# Substitutions in an antibody Fv against a Pseudomonas HU protein

The site on this HU family DNA-binding protein from Pseudomonas posed a problem of mixed chemistry. Its largely helical surface set basic and acidic side chains beside small hydrophobic patches, so a binder had to cover the nonpolar atoms while leaving the polar groups with partners or access to water.

Target sequence: MNKKELVSSVAKIANVEQKKARLVLDTLLECISTALVNGQKVTLVNFGTFESKQRAPRKGRNPRTGDIVHIPGVQGAKFTAGKGLKVTINS

Starting Fv: VH: QVQLVQSGAEVKKPGSSVKVSCKASGGTDSKYGLSWVRQAPGQGLEWMGGIMPEYDFINYAQKFQGRVTITADESTSTAYMELSSLRSEDTAVYYCARSLGRLLHYGFAVWGQGTTVTVSS VL: QSVLTQPPSVSEAPRQRVTISCSGSSSNFLNGGENWYQQLPGKAPKLLIYYNKKRPSGVSDRFSGSKSGTSASLAISGLQSEDEADYYCAAFDYDLAEHVFGGGTQLTVL

Folding the sequences together gives this model.
């Protein structure tokens, strides 16, 4: 299921126009993105938590030469499922 | 690069209306939000409202609700702001400004050159 | 009436550093999306800072932004006479669903 299909499902279930459903979804995703850029978490009770996590720098090897390379740390987004979602998935 | 070109200066009488145009040129992303901001002489900036073309959605500042109409013509890449029932306090420079993205809450990356509207009897 | 509070003016000598403050209320405060604009005399505003500290392409690294709680700051280092302008902080106010601007700060380079 891609974003377009999700928007269509939300619009049908909630009985709203497709463009309105898309506006709401895009705004939701932007609010989450902005919070993560600012180091904030977004917690949706009974669903899960979005947060920004920095991956530590580490050492790796060039598979062609065997030389040690430094892999720089990066910031990533992480989703952690809440209890309600975990129960639903494992029922 | 991306430019916003506005219509020329206007002199209006109290009680009339003014319609300012804002044409995008140089490949402006027509789906990005477009806002109107005004500045009275010697005063600060004041947001009037904006349009989100991607979503066919318009939001007006409460102060201007009922007097301002914002429209867009996608075929000409031109947006319009019409302010009715003009008063001397509406004398200002009117700017159009393109948002950093498709939603209106973003900051304004590109500004038109401004349109001076003078309301006098 | 401005939701965001800025000093009306600041001044500093050439080559020095100046900081312009911007503060909001707890109900209508700067929330991850505040911007800074420079307005030279007779010109349209120009975006200097967005997302608190990011600079658009073509904006000098002499301009820097920071945020702490409901307060934000614009710092300008290595002051030049060309920096004489009005500076506006701005944010989207979630209670109003509107863009709000500070009252502006007139910078004079002495």
């Amino acid at each position: 299921m891609n974003k377009k299909e999700l928007v269509s499902s939300v619009a049908k279930i909630a009985n709203v126009e497709q463009k309105k459903a898309r506006l709401v979804l895009d705004t939701l995703l932007e609010c989450i993105s902005t919070a993560l850029v600012n180091g904030q978490k977004v917690t949706l009770v009974n669903f899960g938590t979005f947060e920004s996590k920095q991956r530590a720098p580490r050492k790796g090897r060039n598979p062609r030469t065997g030389d040690i390379v430094h892999i720089p740390g990066v910031q990533g987004a992480k989703f952690t499922a809440g209890k309600g979602l975990k129960v639903t998935i494992n029922s | 690069q991306v430019q916003l070109v506005q219509s020329g200066a206007e002199v209006k009488k109290p009680g009339s209306s003014v319609k300012v145009s804002c044409k995008a040129s140089g490949g402006t992303d027509s789906k990005y939000g477009l806002s109107w901001v005004r500045q009275a002489p010697g005063q600060g900036l004041e947001w009037m409202g904006g349009i989100m073309p991607e979503y066919d959605f318009i939001n007006y500042a409460q102060k201007f609700q009922g007097r301002v109409t914002i429209t867009a013509d996608e075929s000409t890449s031109t947006a319009y702001m019409e302010l009715s029932s003009l008063r001397s306090e509406d004398t200002a420079v009117y700017y159009c400004a393109r948002s950093l993205g498709r939603l209106l809450h973003y900051g304004f990356a590109v500004w038109g050159q401004g349109t001076t509207v003078t309301v006098s009897s | 009436q401005s939701v965001l509070t800025q000093p009306p003016s600041v001044s500093e000598a050439p080559r020095q550093r100046v900081t312009i403050s911007c503060s909001g209320s707890s109900s209508n405060f700067l929330n991850g999306g505040e911007n800074w604009y420079q307005q030279l005399p007779g010109k349209a505003p120009k975006l200097l800072i967005y997302y608190n500290k990011k600079r658009p392409s073509g904006v000098s690294d002499r301009f820097s932004g920071s945020k702490s709680g409901t307060s934000a700051s614009l710092a300008i280092s290595g002051l030049q006479s060309e920096d004489e302008a009005d500076y506006y902080c701005a944010a989207f106010d979630y209670d109003l669903a509107e863009h709000v601007f500070g009252g502006g700060t007139q910078l004079t380079v002495l």

All structures and outcomes here were computed by a predictive model rather than measured, and real binding may differ. Numbering is sequential along each chain; binder residues are marked VH or VL.

At the start, VH CDR-H2 met target Lys19, Arg22, Leu23 and Asp26, and VH CDR-H3 gathered around target Glu30. VL CDR-L2 hydrogen-bonded to target Glu30 and Asn38. Each design was built on and compared with the baseline, the best design up to that point.

## VH E54W, F57V and L103S

Together, VH E54W, F57V and L103S underperformed in silico. VH Glu54 had made a salt bridge and a backbone hydrogen bond with target Arg22, VH Phe57 had covered target Leu23, and VH Leu103 had rested against target Glu30. The variant could not be placed reliably, and the effects of the lost charge and the smaller side chains could not be separated.

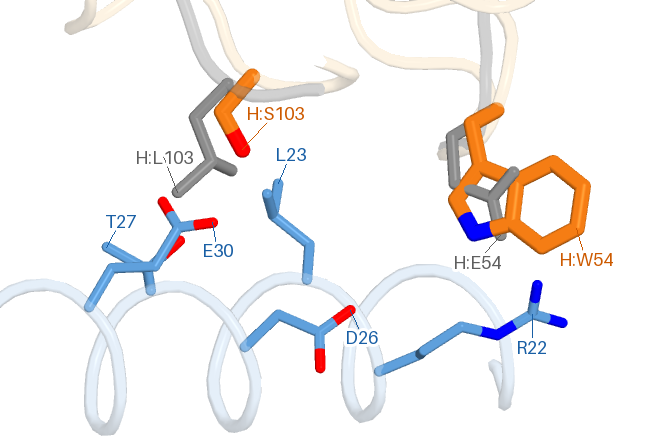
VH E54W and L103S near target Arg22, Leu23, Asp26 and Glu30, with old side chains gray, new ones orange and target residues blue. Only one of the repeated predictions is pictured each time, with dashes for its possible hydrogen bonds; the description keeps to bonds found in a majority of the models.

## VH Y55I

VH Y55I was predicted to diminish binding. In CDR-H2, the tyrosine had lain across target Arg22, Leu23 and Asp26 and hydrogen-bonded to that aspartate. Isoleucine has neither the broad ring nor the hydroxyl, which may explain why no dependable binding arrangement emerged.

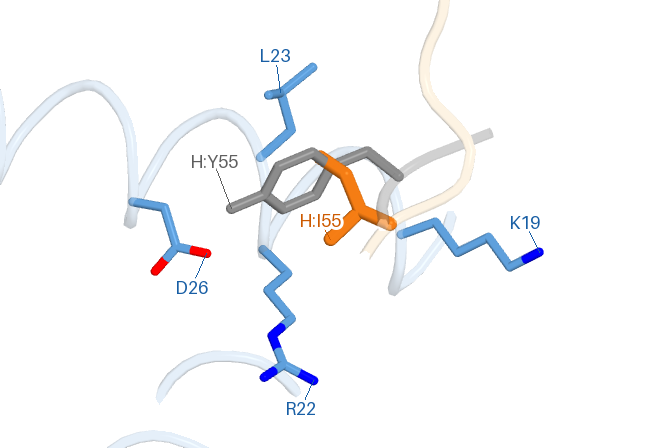
VH Y55I with target Lys19, Arg22, Leu23 and Asp26.

## VL E34I

The calculation was indifferent to VL E34I, and it was not kept. Neither glutamate nor isoleucine made a consistent target contact from this CDR-L1 position.

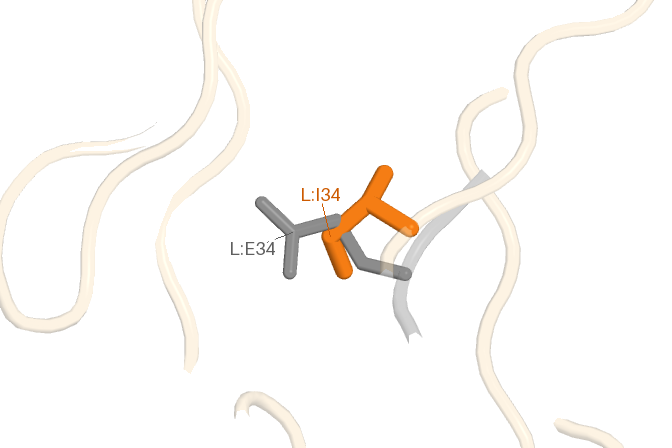
VL E34I, with no target residue near enough to draw.

## VL Y51K

VL Y51K left predicted binding about the same and was set aside. The CDR-L2 tyrosine had hydrogen-bonded to target Glu30, whereas lysine found no lasting partner despite its complementary charge. That hydrogen bond therefore seemed dispensable.

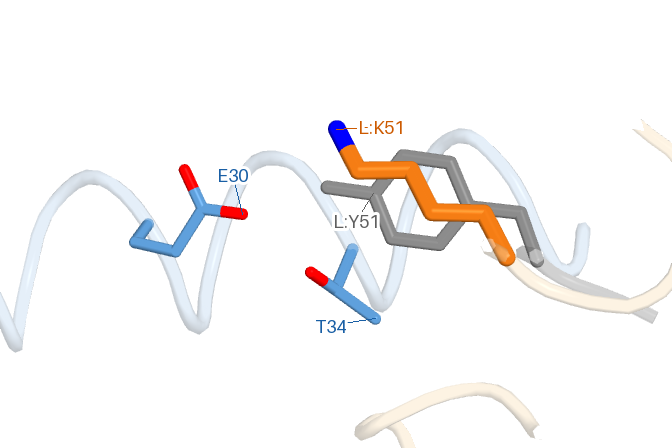
VL Y51K beside target Glu30 and Thr34.

## VH Y55M and F57W, VL G32Q

The design with VH Y55M, VH F57W and VL G32Q was less likely to bind, by the model. Both original VH aromatics had touched target Leu23, while VL Gly32 had only grazed target Thr34 and Asn38. The new contacts were too uncertain to read. Losing VH Tyr55 and its bond to target Asp26 was a plausible cause, though not an isolated one.

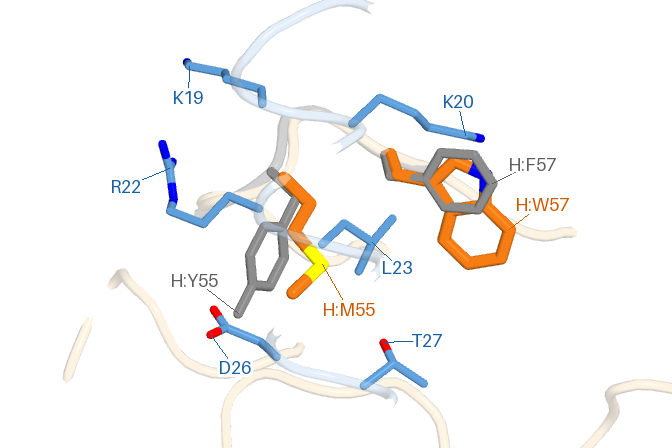
VH Y55M and F57W, laid onto the earlier design's pose, near target Arg22, Leu23 and Asp26.

## VL G32S

VL G32S was predicted to boost binding and became the baseline. Where glycine had only skimmed the target, serine made a backbone hydrogen bond with target Asn38. Nearby, VL Leu30 gained its own backbone bond to that asparagine and contact with target Gln40, and VL Tyr51 bonded to target Thr34. Serine is less flexible than glycine and may have settled CDR-L1 into a shape that fitted this end of the helix.

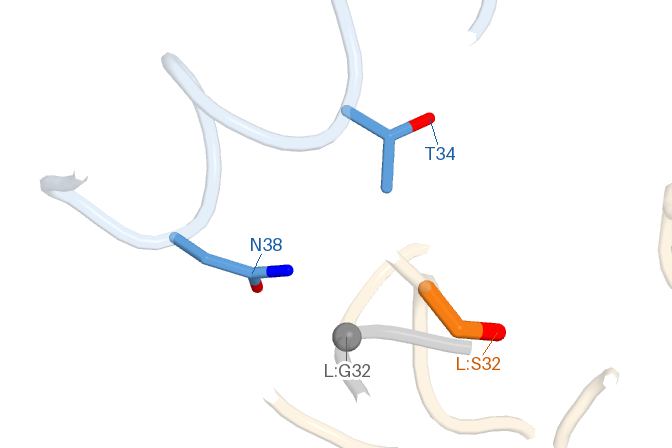
VL G32S with target Thr34 and Asn38.

## VH L103A

The predicted effect of VH L103A was strongly negative. The CDR-H3 leucine had leaned on target Glu30, and with alanine the model found no convincing placement. Glutamate has methylene groups that a nonpolar side chain can cover, and alanine was probably too short to do so.

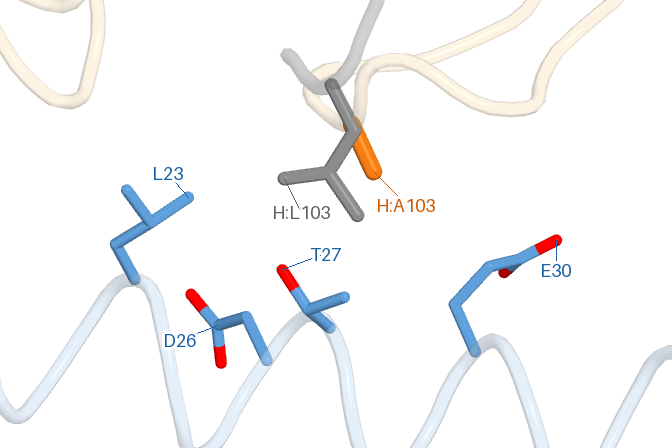
VH L103A near target Leu23, Asp26, Thr27 and Glu30.

## VL N31S

VL N31S was disfavored by the calculation. Both side chains made only glancing contact around target Thr34, Ala35 and Asn38. However, VL Leu30 lost its hold on target Asn38 and Gln40, VL Tyr51 lost its bond to target Thr34, and VH Arg102 came close to the like charge of target Lys3. The asparagine may thus have mattered by supporting the loop's shape.

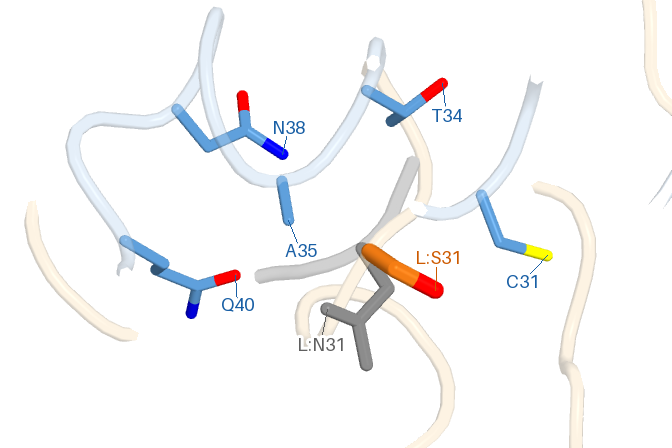
VL N31S near target Thr34, Ala35, Asn38 and Gln40.

## VH S99T and H105M, VL G33A

Combining VH S99T, VH H105M and VL G33A outperformed the baseline in silico, and all three were carried forward. VH Met105 lay against target Glu30 as histidine had, VH position 99 still lacked a steady contact, and VL Ala33, like glycine, only brushed target Thr34 and Asn38. VH Leu103 extended its packing to target Asp26, while hydrogen bonds from VH Tyr106 to target Glu30 and VL Tyr51 to target Thr34 disappeared. Better packing may have outweighed those losses, but no single substitution could be credited.

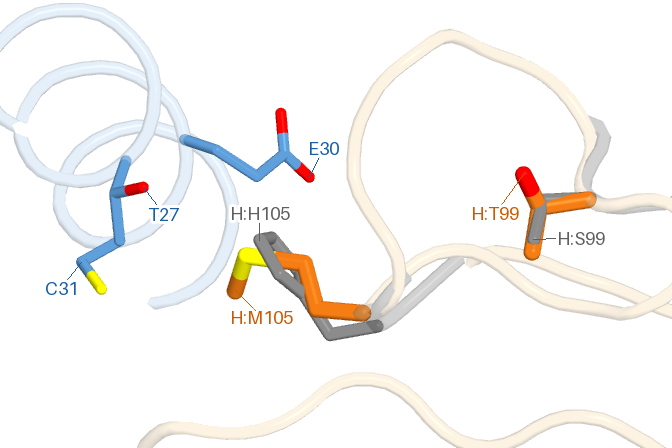
VH H105M and S99T with target Thr27, Glu30 and Cys31.

## VL L30R

With VL L30R, predicted binding scarcely moved, so the baseline stood. Arginine kept the backbone bond to target Asn38 but gave up leucine's contact with target Gln40. New bonds to target Asn38 from VL Asn31 and framework VL Lys67 may have compensated.

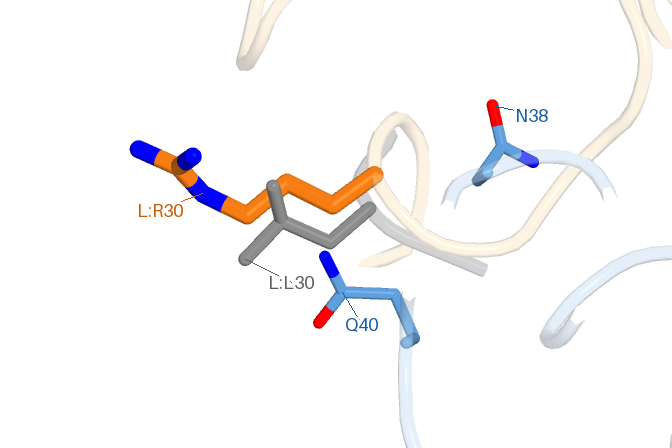
VL L30R beside target Asn38 and Gln40.

## VH E54D, VL L30R

Pairing VH E54D with VL L30R was also neutral in silico and was not adopted. The shorter VH Asp54 preserved the salt bridge and backbone bond with target Arg22, suggesting that either acid could serve. VL Arg30 again held target Asn38 and released target Gln40, and VL Asn31 again gained a backbone bond to target Asn38.

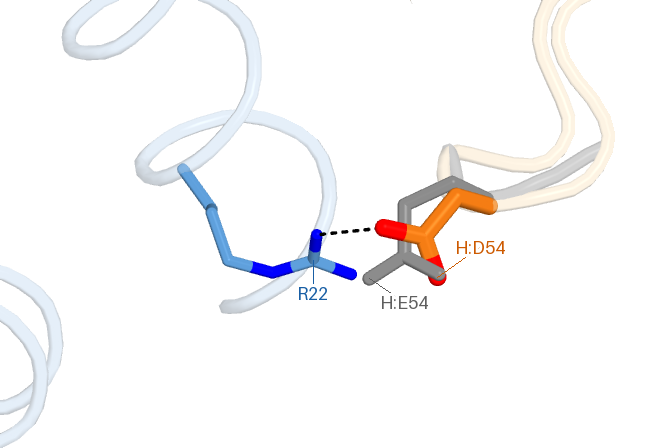
VH E54D with target Arg22.

## VH Y55G, VL Y51R

VH Y55G with VL Y51R was much less likely to bind, by the model. Glycine surrendered the tyrosine's packing and its bond to target Asp26, leaving only faint contact with target Lys19. VH Glu54 also lost its backbone bond to target Arg22, and VH Asp56 its packing against target Lys19.

Salt bridges formed from VL Arg51 to target Glu30, replacing a hydrogen bond, and from VH Arg102 to target Asp26, while VH Tyr106 regained its bond to target Glu30. These did not rescue the design. Given the VH Y55I result, the missing VH ring was the likelier cause.

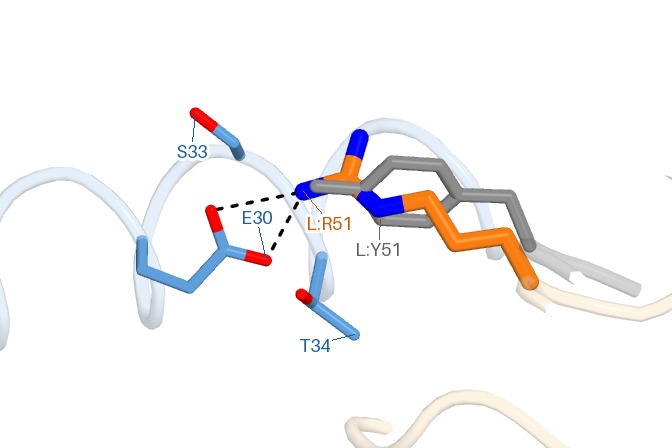
VL Y51R near target Glu30, Ser33 and Thr34.

## VL L30V, A33V and Y51H

VL L30V, A33V and Y51H together performed about like the baseline in silico and were not retained. VL Val30 kept leucine's contacts, and VL Val33 reached further than alanine to nestle against target Thr34 and Val37. VL His51 lost the hydrogen bond to target Glu30, and VH Asp56 no longer packed against target Lys19. Gains and losses may have cancelled.

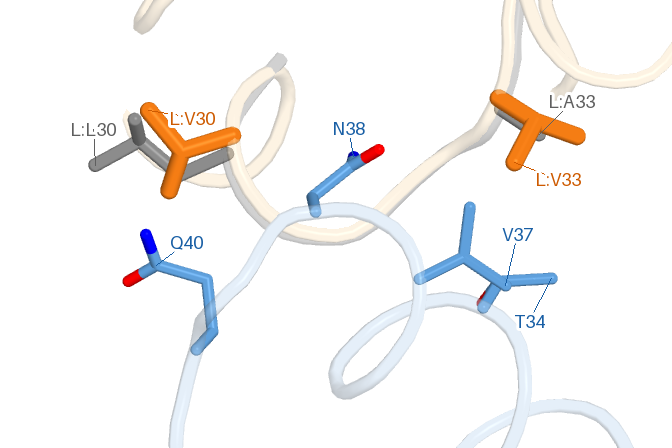
VL L30V and A33V with target Thr34, Val37, Asn38 and Gln40.

## VL P56A

VL P56A had no clear predicted effect, and proline stayed. Neither residue engaged the target consistently from this part of CDR-L2.

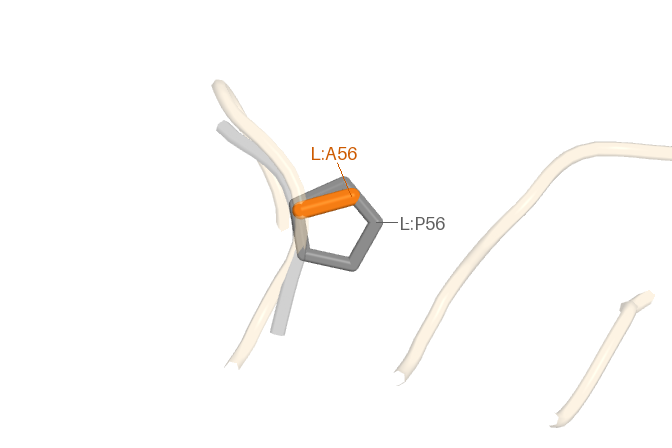
VL P56A, with no target residue within drawing range.

## VL S32Y and Y51F

The calculation disfavored VL S32Y with Y51F. VL Tyr32 kept the backbone bond to target Asn38, while VL Phe51, lacking a hydroxyl, lost the bond to target Glu30. VH Tyr106 bonded to that glutamate instead, and VL Tyr94 met target Thr34. Since other designs had shed the VL Tyr51 bond without penalty, the contacts did not explain the decline.

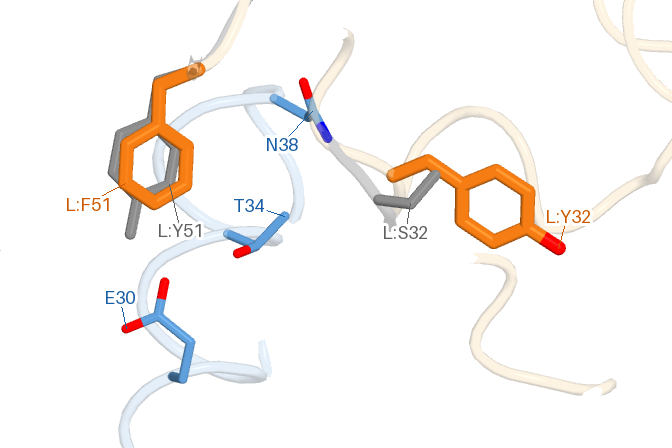
VL Y51F and S32Y near target Glu30, Thr34 and Asn38.

## VH G33A and M52A

For VH G33A with M52A, the predicted effect was positive, and both entered the baseline. VH position 33, in CDR-H1, had no steady target contact before or after, and VH Ala52 gave up methionine's contact with target Leu23. Across the interface, VL Ala33 settled against target Thr34. The pair may have adjusted how the loops sat, but the contacts did not establish why or through which substitution.

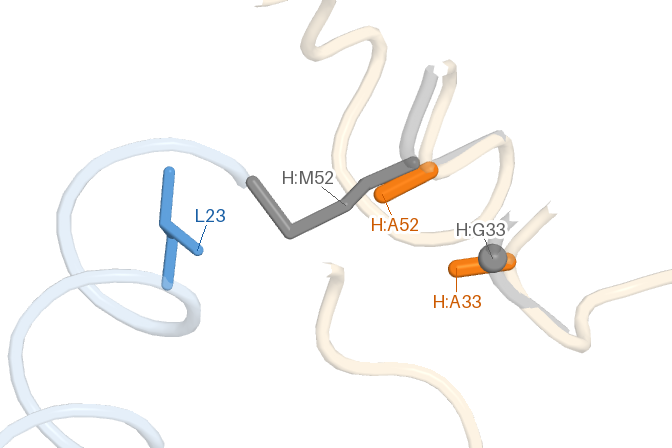
VH M52A and G33A with target Leu23.

## The resulting Fv

The best design carried VH G33A, M52A, S99T and H105M with VL G32S and G33A. It far outperformed the starting Fv in silico, and its interface was modelled with confidence.

Final Fv: VH: QVQLVQSGAEVKKPGSSVKVSCKASGGTDSKYALSWVRQAPGQGLEWMGGIAPEYDFINYAQKFQGRVTITADESTSTAYMELSSLRSEDTAVYYCARTLGRLLMYGFAVWGQGTTVTVSS VL: QSVLTQPPSVSEAPRQRVTISCSGSSSNFLNSAENWYQQLPGKAPKLLIYYNKKRPSGVSDRFSGSKSGTSASLAISGLQSEDEADYYCAAFDYDLAEHVFGGGTQLTVL

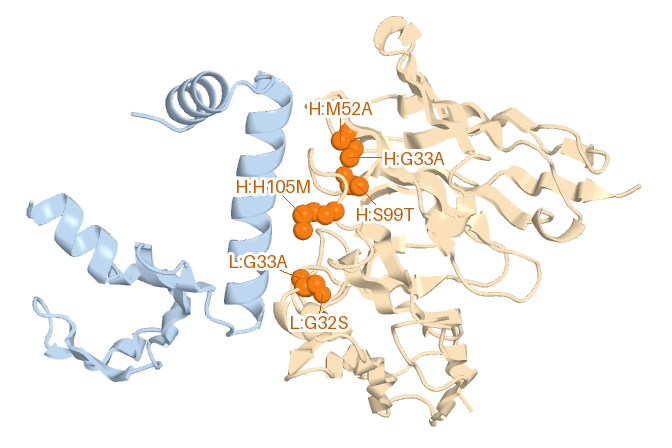
The whole final complex, with the target pale blue, the binder pale orange and side chains that differ from the start as orange spheres.

## What this target wanted from a binder

The predictions favored tyrosine at VH 55, with its ring across target Arg22, Leu23 and Asp26 and a hydrogen bond to the aspartate. Flanking acids at VH 54 and 56 paired with target Arg22 and Lys19, and either glutamate or aspartate served at VH 54. VH Phe57 covered target Leu23. Around target Glu30, the preferred design placed substantial, largely nonpolar side chains: VH Leu103, Met105 and Tyr106.

Toward target Thr34 and Asn38, the model favored backbone hydrogen bonding with CDR-L1, with asparagine at VL 31 and serine rather than glycine at VL 32. VL Ala33, Asn52 and Tyr94 added contacts there, while VL positions 30 and 51 tolerated some variation. The alanines at VH 33 and 52 were supported only as a pair.

The calculations argued against replacing VH Tyr55, trimming VH Leu103 or shortening VL Asn31 to serine, and against relying on new salt bridges to make up for lost packing.